Substitutions in a minibinder against FliM

The target is the flagellar motor switch protein FliM from Sphingomonadaceae.

Target sequence: MATQAPISPAPAADALQGAAHSFPRRDSSEADVMPIARRTAKLLAGGLRTALQPLASERLTVTPEQAIIDTHDSWLAAQGQSMGLAFYQLPPMKGRLALRLGHDLIAALVDAFFGGSISRAKTQKTEYSPADLRLMHRIADSLAMPIGAAWGEFGSFRCLAAGLTDDPEEAKIAKGDAALMIQPFTLTFAGTTSFTIDIVYPIAMIQSAREEWSPSQGPEAVTADPAWRLEMGGAMAEVFVPVRSILARPTMTLPELANLKPGDIIPIPPAQNIPLIIGDRTFARGSLGEQNGLAAFRIDHIEKG

Starting binder: SDVAELIVELPLSDVELSARAGGRLILAGDIEVDLIDPETGVTFVARLRFDPDAGRFQLTIISRRRS

The predicted pose of the binder on its target:
Amino acid sequence: MATQAPISPAPAADALQGAAHSFPRRDSSEADVMPIARRTAKLLAGGLRTALQPLASERLTVTPEQAIIDTHDSWLAAQGQSMGLAFYQLPPMKGRLALRLGHDLIAALVDAFFGGSISRAKTQKTEYSPADLRLMHRIADSLAMPIGAAWGEFGSFRCLAAGLTDDPEEAKIAKGDAALMIQPFTLTFAGTTSFTIDIVYPIAMIQSAREEWSPSQGPEAVTADPAWRLEMGGAMAEVFVPVRSILARPTMTLPELANLKPGDIIPIPPAQNIPLIIGDRTFARGSLGEQNGLAAFRIDHIEKG
Amino acid sequence: SDVAELIVELPLSDVELSARAGGRLILAGDIEVDLIDPETGVTFVARLRFDPDAGRFQLTIISRRRS
């Protein structure tokens, strides 16, 4: 820490300065995957762009979104009955990962292949046509090498396409209570028209590779109970609503604020019972803490209302 | 009275409201936050980190966001 410019707080604002809140230890495999997700996601975004750009005349931008951890059952329930999944094996990792290809994206790419422009269809499709499925297979095959390459920093992994389905009964990649790492990507065409692809890994699959490439790290056995199941509201579940959470309210003098610059460091007190707010309503409470030496935010519970 | 009270805000704009959020860790590692002066609207992008040696959290300022 050669250069540090701590901002001295003015007297009296937040009186509860204590040691950082420490969460109970979780299974270390879940905590450890997020840095891996960020690194592989960057390479995957490039591979997705390279594989998909030839299918459209419009310029494609691929943006990795923040990865999400969920259970297999919860993830499947959120997808509904109609979804396209391509599967891959990634030896020597055990298990298989899935690529989710939505109806709207595939319909747009099929239209572009036949000479149309990329646009979002206004009609809802619930089935994949033979042309849709043919394009999905082509996309899935073209992504095998980029998926394998994205993991190259962590070892020599060979990615093999392992089938494709639109049937939820065939969508299982893990046991129902197993943890998944879900990596969303936003595909934007011409800067205006956007779609989502997800790449989904069983966390146990990632762990099987980490045991091979890293020094042995035994799992730390703090098991979080399975999350409760939120009953989904109907139509509004398809609209992402901004959720905001205030983690801290630090104070500083006006000259200190005026002189803030990149690299400056501001201490943040720990916080518990943090409200998560939609509009003017609190819908949940969360905590800022650490896990395995890393900063972490957890939703502790959803307000019943 | 010659001090500013700022807000450290976690922007969860891409978080899907679902059962998968409850009881689960939704962010870990280098967490990006906004540091906002509510009086002026001036906003900085910062990275929230845990310092294990000091046992506390800290922000590192990355940039100033366009207002």

All structures here are predicted, and the binding outcomes are computed from their interfaces rather than measured.

1. What does A4V/L27V/L48I do to the starting binder? The design is about as likely to bind as before, by the model. In the binder's first strand, V4 keeps the backbone hydrogen bond to target M252 and adds side-chain contact with M252 and L254. V27 preserves the backbone bond to target F297, while I48 reaches target I268 as well as L288. The pose shifts, however, and binder G23 loses its bond to target I299. The added hydrophobic contact brings no net gain, so the starting binder remains the running best.

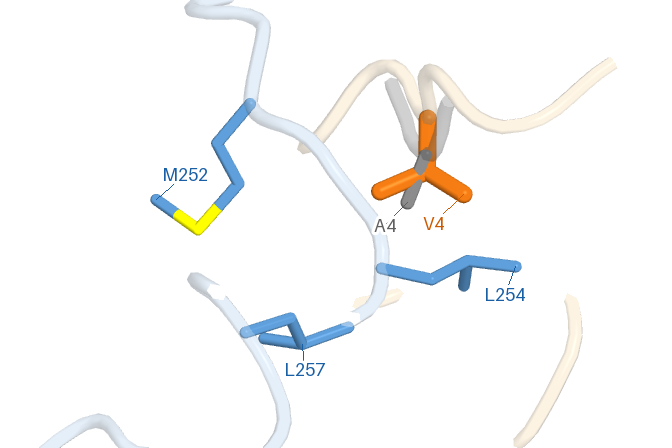
A4V beside target M252, L254 and L257, with the old side chain gray, the new one orange and target residues blue. Each close-up shows one of several predicted models, with close polar atoms joined by dashes; the text follows the consensus of the predictions, so the two can differ.

2. How does the binder respond to D2N/L27Y/F57Q? Predicted binding is essentially unchanged. N2 makes the same backbone bond to target L254 as the aspartate. Y27 rests against target A295 but gives up the bond to F297. In the sixth strand, binder F57 lies among target I268, P270, L288, G289 and A295, whereas the polar Q57 holds only I268, backbone bond included. The pose moves, and the contacts do not explain why these losses cost so little. The substitutions are not kept.

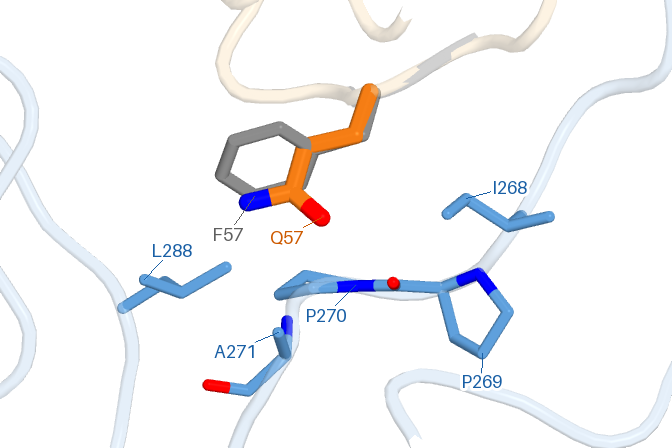
F57Q with target I268, P270 and L288 nearby.

3. What comes of G23P/R24E/L59I? Together these substitutions are predicted to improve binding. In the sixth strand, I59 retains the leucine's backbone bond to target I266 and its contact with I268, and now also packs against I266. Binder G23 and R24, at the entry to the third strand, start with backbone bonds to target I299, but their replacements only graze the stretch from F297 to I299. Proline may stiffen the loop, and glutamate may suit a neighborhood containing target K42 and R298 better than arginine does. No single substitution can be credited, and all three pass into the new running best.

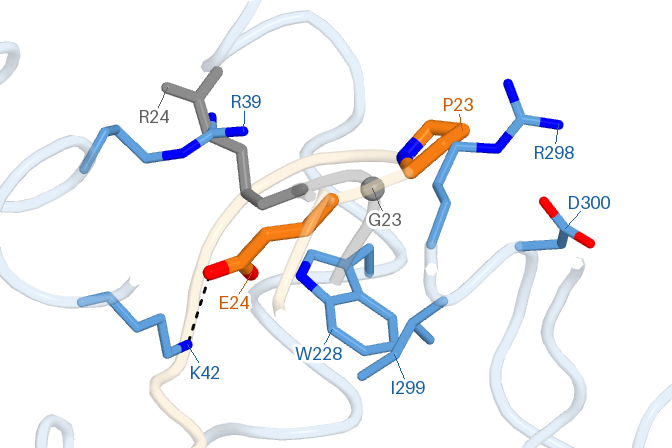
R24E and G23P near target R39, K42, R298, I299 and D300.

4. What is the effect of E9Q? It makes little difference to predicted binding. Binder E9, in the second strand, forms a salt bridge with target R244, and the neutral glutamine still lies against that arginine. The charge pair therefore seems dispensable, perhaps because water competes for both partners. The running best keeps E9.

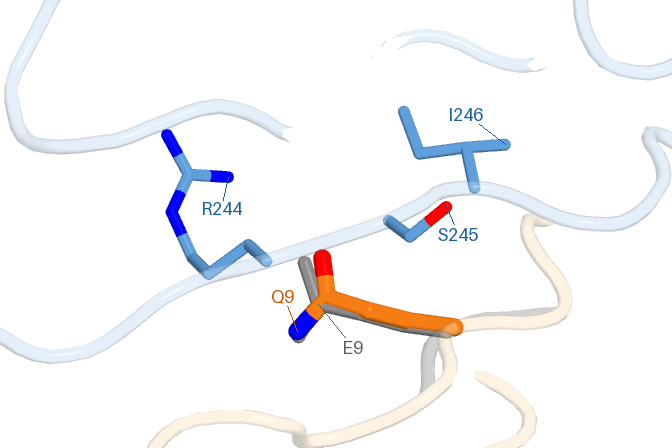
E9Q alongside target R244, S245 and I246.

5. Where does A19G leave the design? By the model, it is more likely to bind. Binder A19 sits in a long loop and touches target M232, while glycine has no lasting contact. The surrounding loop rearranges: binder D14 gains a backbone bond and packing with target V241, and L17 settles against V243. In exchange, binder S13 and L17 lose backbone bonds to target V243 and V239, and E16 leaves F240. Glycine allows backbone angles that alanine disfavors, which may let the loop fit the target more comfortably. This design becomes the running best.

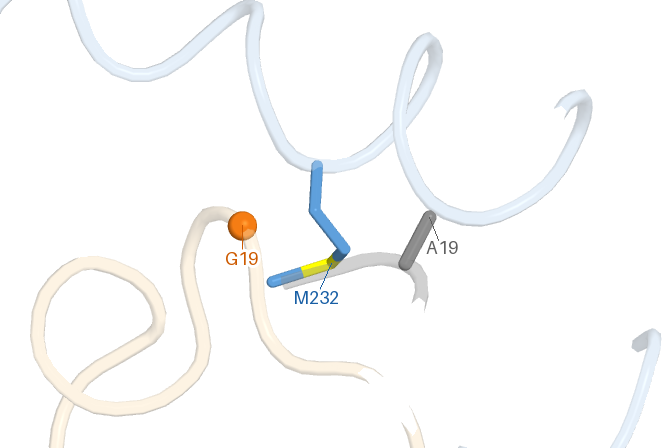
A19G and target M232.

6. What happens with F44W? The model finds binding neither more nor less likely. Phenylalanine and tryptophan at this position in the binder's fifth strand both lie against target L260. The larger ring finds no further partner, suggesting that the smaller one already does what is useful here. F44 stays.

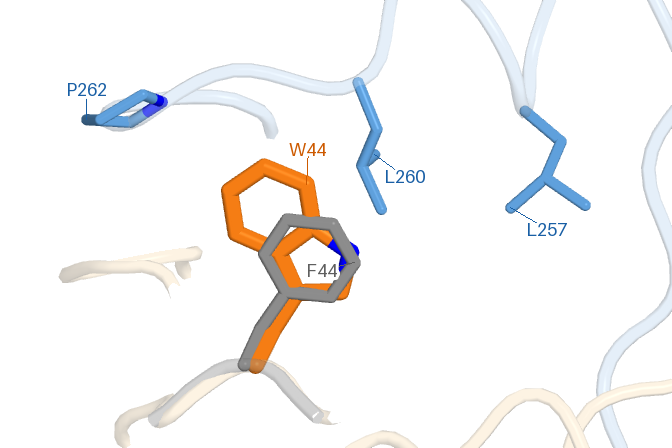
F44W near target L257, L260 and P262.

7. How does P23L fare? This substitution is predicted to impair binding. Binder P23 rests on target D300, whereas leucine contacts R298 instead, and binder D14 loses its backbone bond to target V241. Proline restricts the backbone in a way leucine cannot, so a plausible reading is that it helps shape the loop leading into the third strand. The running best retains the proline.

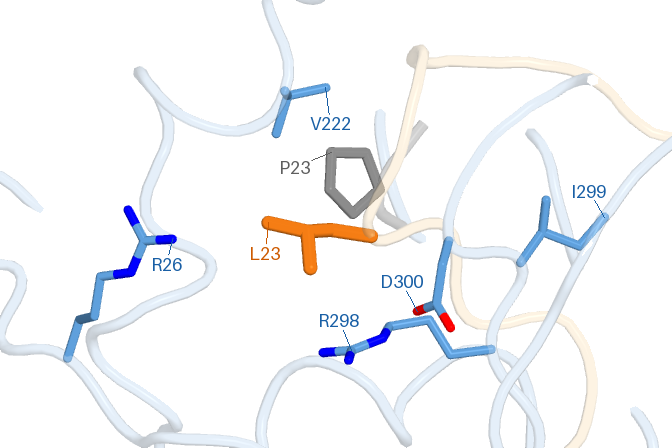
P23L with target R298, I299 and D300 among its neighbors.

8. What does S18R/A21R/L25I change? Predicted binding stays about level. Binder positions 18 and 21 are loop sites with no steady hold on the target, and arginine changes that little: R18 merely brushes target E238, and R21 finds no partner. In the third strand, I25 keeps the leucine's contact with target R298 and adds A296, and the pose shifts. The new positive charges form no salt bridge, which may be why they offer nothing evident. None of these substitutions is carried forward.

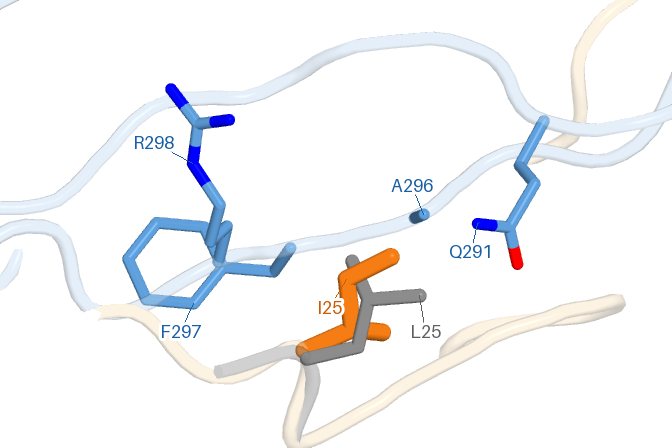
L25I beside target Q291, A296, F297 and R298.

9. What follows from L27G? The design is far less likely to bind, by the model. Binder L27, in the third strand, packs against target G46 and F297 and bonds to the F297 backbone. Glycine loses all of this and only skims target A295 and A296. The pose shifts, with binder L10 leaving target F297 and D14 leaving V241. Valine and tyrosine were tolerated here in designs 1 and 2, though alongside other substitutions and in the starting binder. The position thus seems to need a substantial side chain, probably both to pack and to steady the strand, so L27 stays.

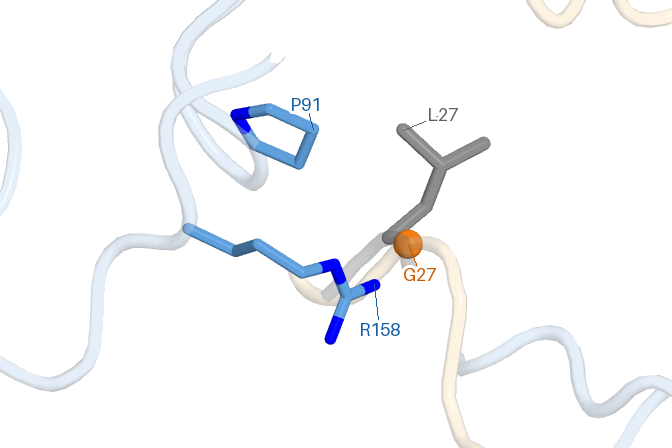
L27G, with target P91 and R158 drawn.

10. How does I31L/I61T/R66F turn out? Predicted binding is greatly impaired, and the model cannot place the binder with confidence. In the running best, I31 of the fourth strand lies on target A295 and A296. Binder I61, in the sixth strand, packs against target K261, P262 and D264 and makes backbone bonds to G263 and D264, while R66 in the tail has no stable contact. A smaller, polar threonine could weaken the packing at 61, and leucine could fit differently at 31. Without a reliable pose or separate tests the cause remains open, and the design is set aside.

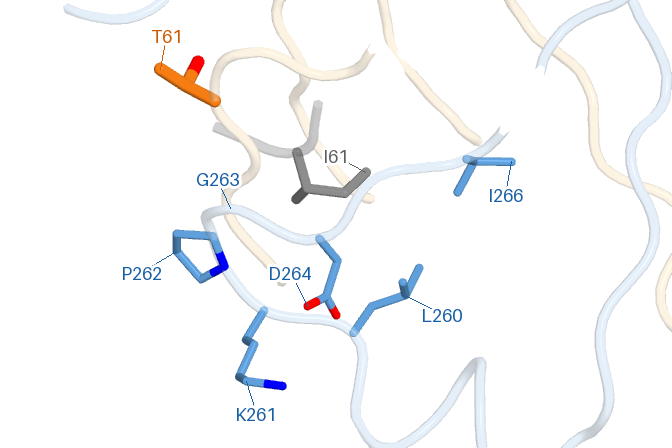
I61T laid onto the earlier design's pose, near target L260, K261, P262, G263, D264 and I266.

11. What does the model make of I62A? It predicts much the same binding. Although binder I62 is next to I61, it has only a glancing contact with target P262, and so does alanine. Neighboring side chains in a strand point in opposite directions, which may explain why this one can shrink. Binder D14 also loses its hold on target V241, so that loss alone need not be costly. The running best is unchanged.

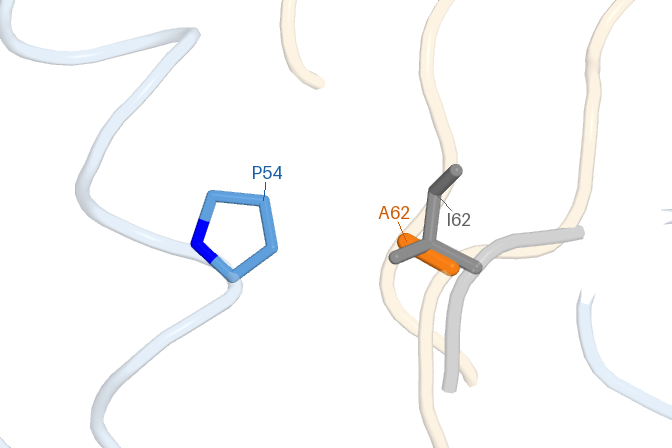
I62A and target P54.

12. What is the result of V3T? The design is no more or less likely to bind, by the model. Binder V3, in the first strand, touches target T251, and threonine touches M252 instead. The two side chains have similar branched shapes and both suit strands, so the added hydroxyl appears easy to accommodate. V3 is retained.

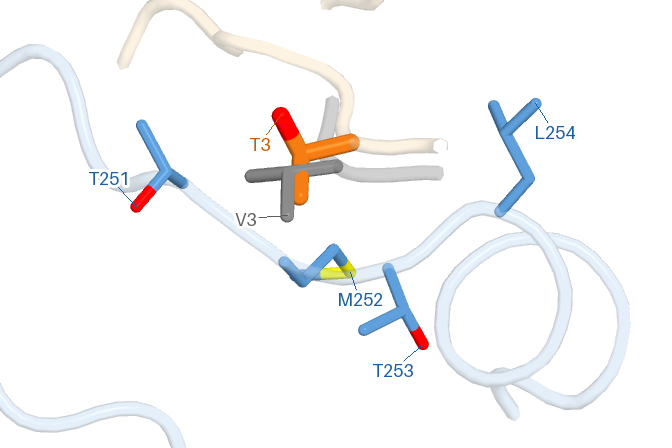
V3T next to target T251, M252, T253 and L254.

13. How does R20V/E32Q/F50E affect the design? The model makes it much less likely to bind. V20 removes a positive charge from the binder loop near target K42, which should relieve some repulsion. But binder E32, in the fourth strand, has a salt bridge to target R49 and contacts with T50 and Q53, and glutamine keeps none of them. Binder F50, in the fifth strand, lies across target E290, G293, L294 and A295, while E50 loses that patch as the pose shifts. Replacing the ring with a negative charge near E290 may be harmful, as may losing the salt bridge, but their effects cannot be separated. The running best stands.

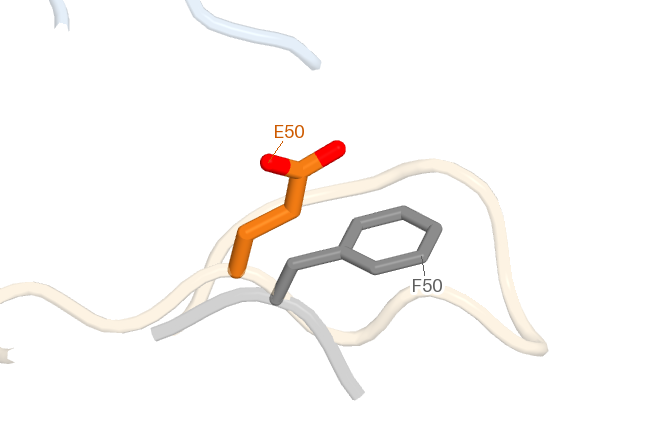
F50E, with no target residue close enough to be drawn.

14. What does V8Y/L12D/D14F bring? A large impairment of binding is predicted. Binder V8, in the second strand, bonds to the backbone of target L247 and A248 and nestles against them and P250, whereas the bulky tyrosine scarcely reaches S245 and L247. In the following loop, binder L12 packs on target V243 and hydrogen-bonds with V243 and R59, and D14 holds V241. Neither D12 nor F14 keeps a steady contact, and the pose shifts. Crowding at 8, charge on a hydrophobic site at 12 and loss of a polar group at 14 could each contribute. These substitutions are dropped.

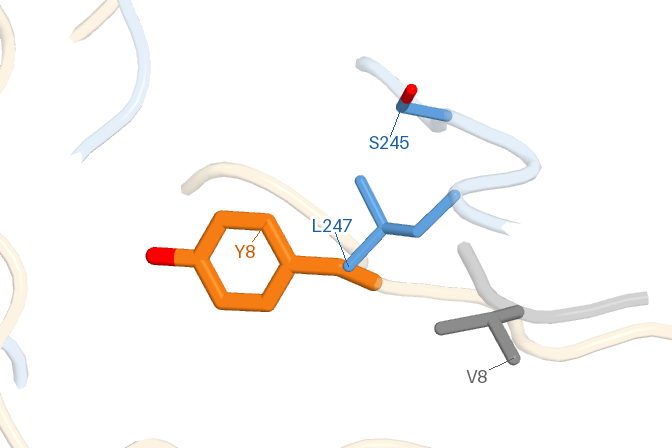
V8Y near target S245 and L247.

The best design overall is design 5, which carries A19G/G23P/R24E/L59I. It is far more likely to bind than the starting binder, by the model, and its predicted interface is confident.

Final binder: SDVAELIVELPLSDVELSGRAGPELILAGDIEVDLIDPETGVTFVARLRFDPDAGRFQITIISRRRS

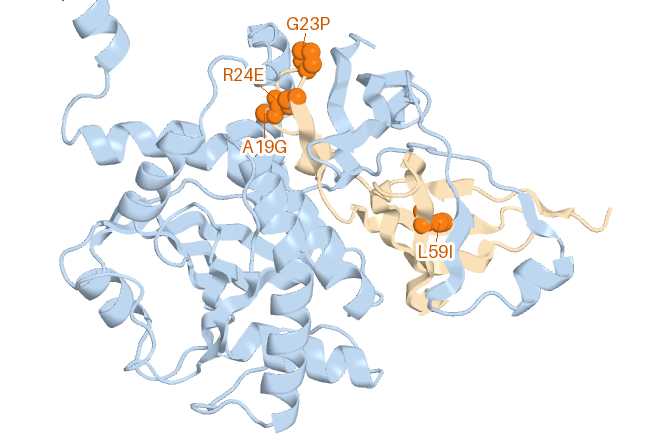
The final complex, with the target pale blue, the binder pale orange and the side chains that differ from the start as orange spheres.

The predictions favor a binder that pairs its backbone with three stretches of FliM. Binder residues 2 to 14 follow target V241 to L254, residues 24 to 29 follow A295 to I299, and residues 57 to 61 follow G263 to I268. Hydrophobic side chains fill in around these bonds: V8, L10, L12, L17, I26, L27, I31, F50, I59 and I61. Of these, position 27 has the most direct evidence for needing a real side chain, while the case for 8, 12, 31, 50 and 61 rests on combined substitutions.

The favored loop has a flexible glycine at binder position 19 and a rigid proline at 23. In the final model, binder E16 and E32 pair with target R49 and E24 pairs with K42, suggesting that negative charge suits this helix. Binder positions 3, 9, 44 and 62 accept the substitutions tried without predicted benefit. The predictions argue against glycine at 27 and leucine at 23 and, less certainly, against a large ring at 8 or 14, polar or charged residues at 12, 50 and 61, and removing the charge at 32.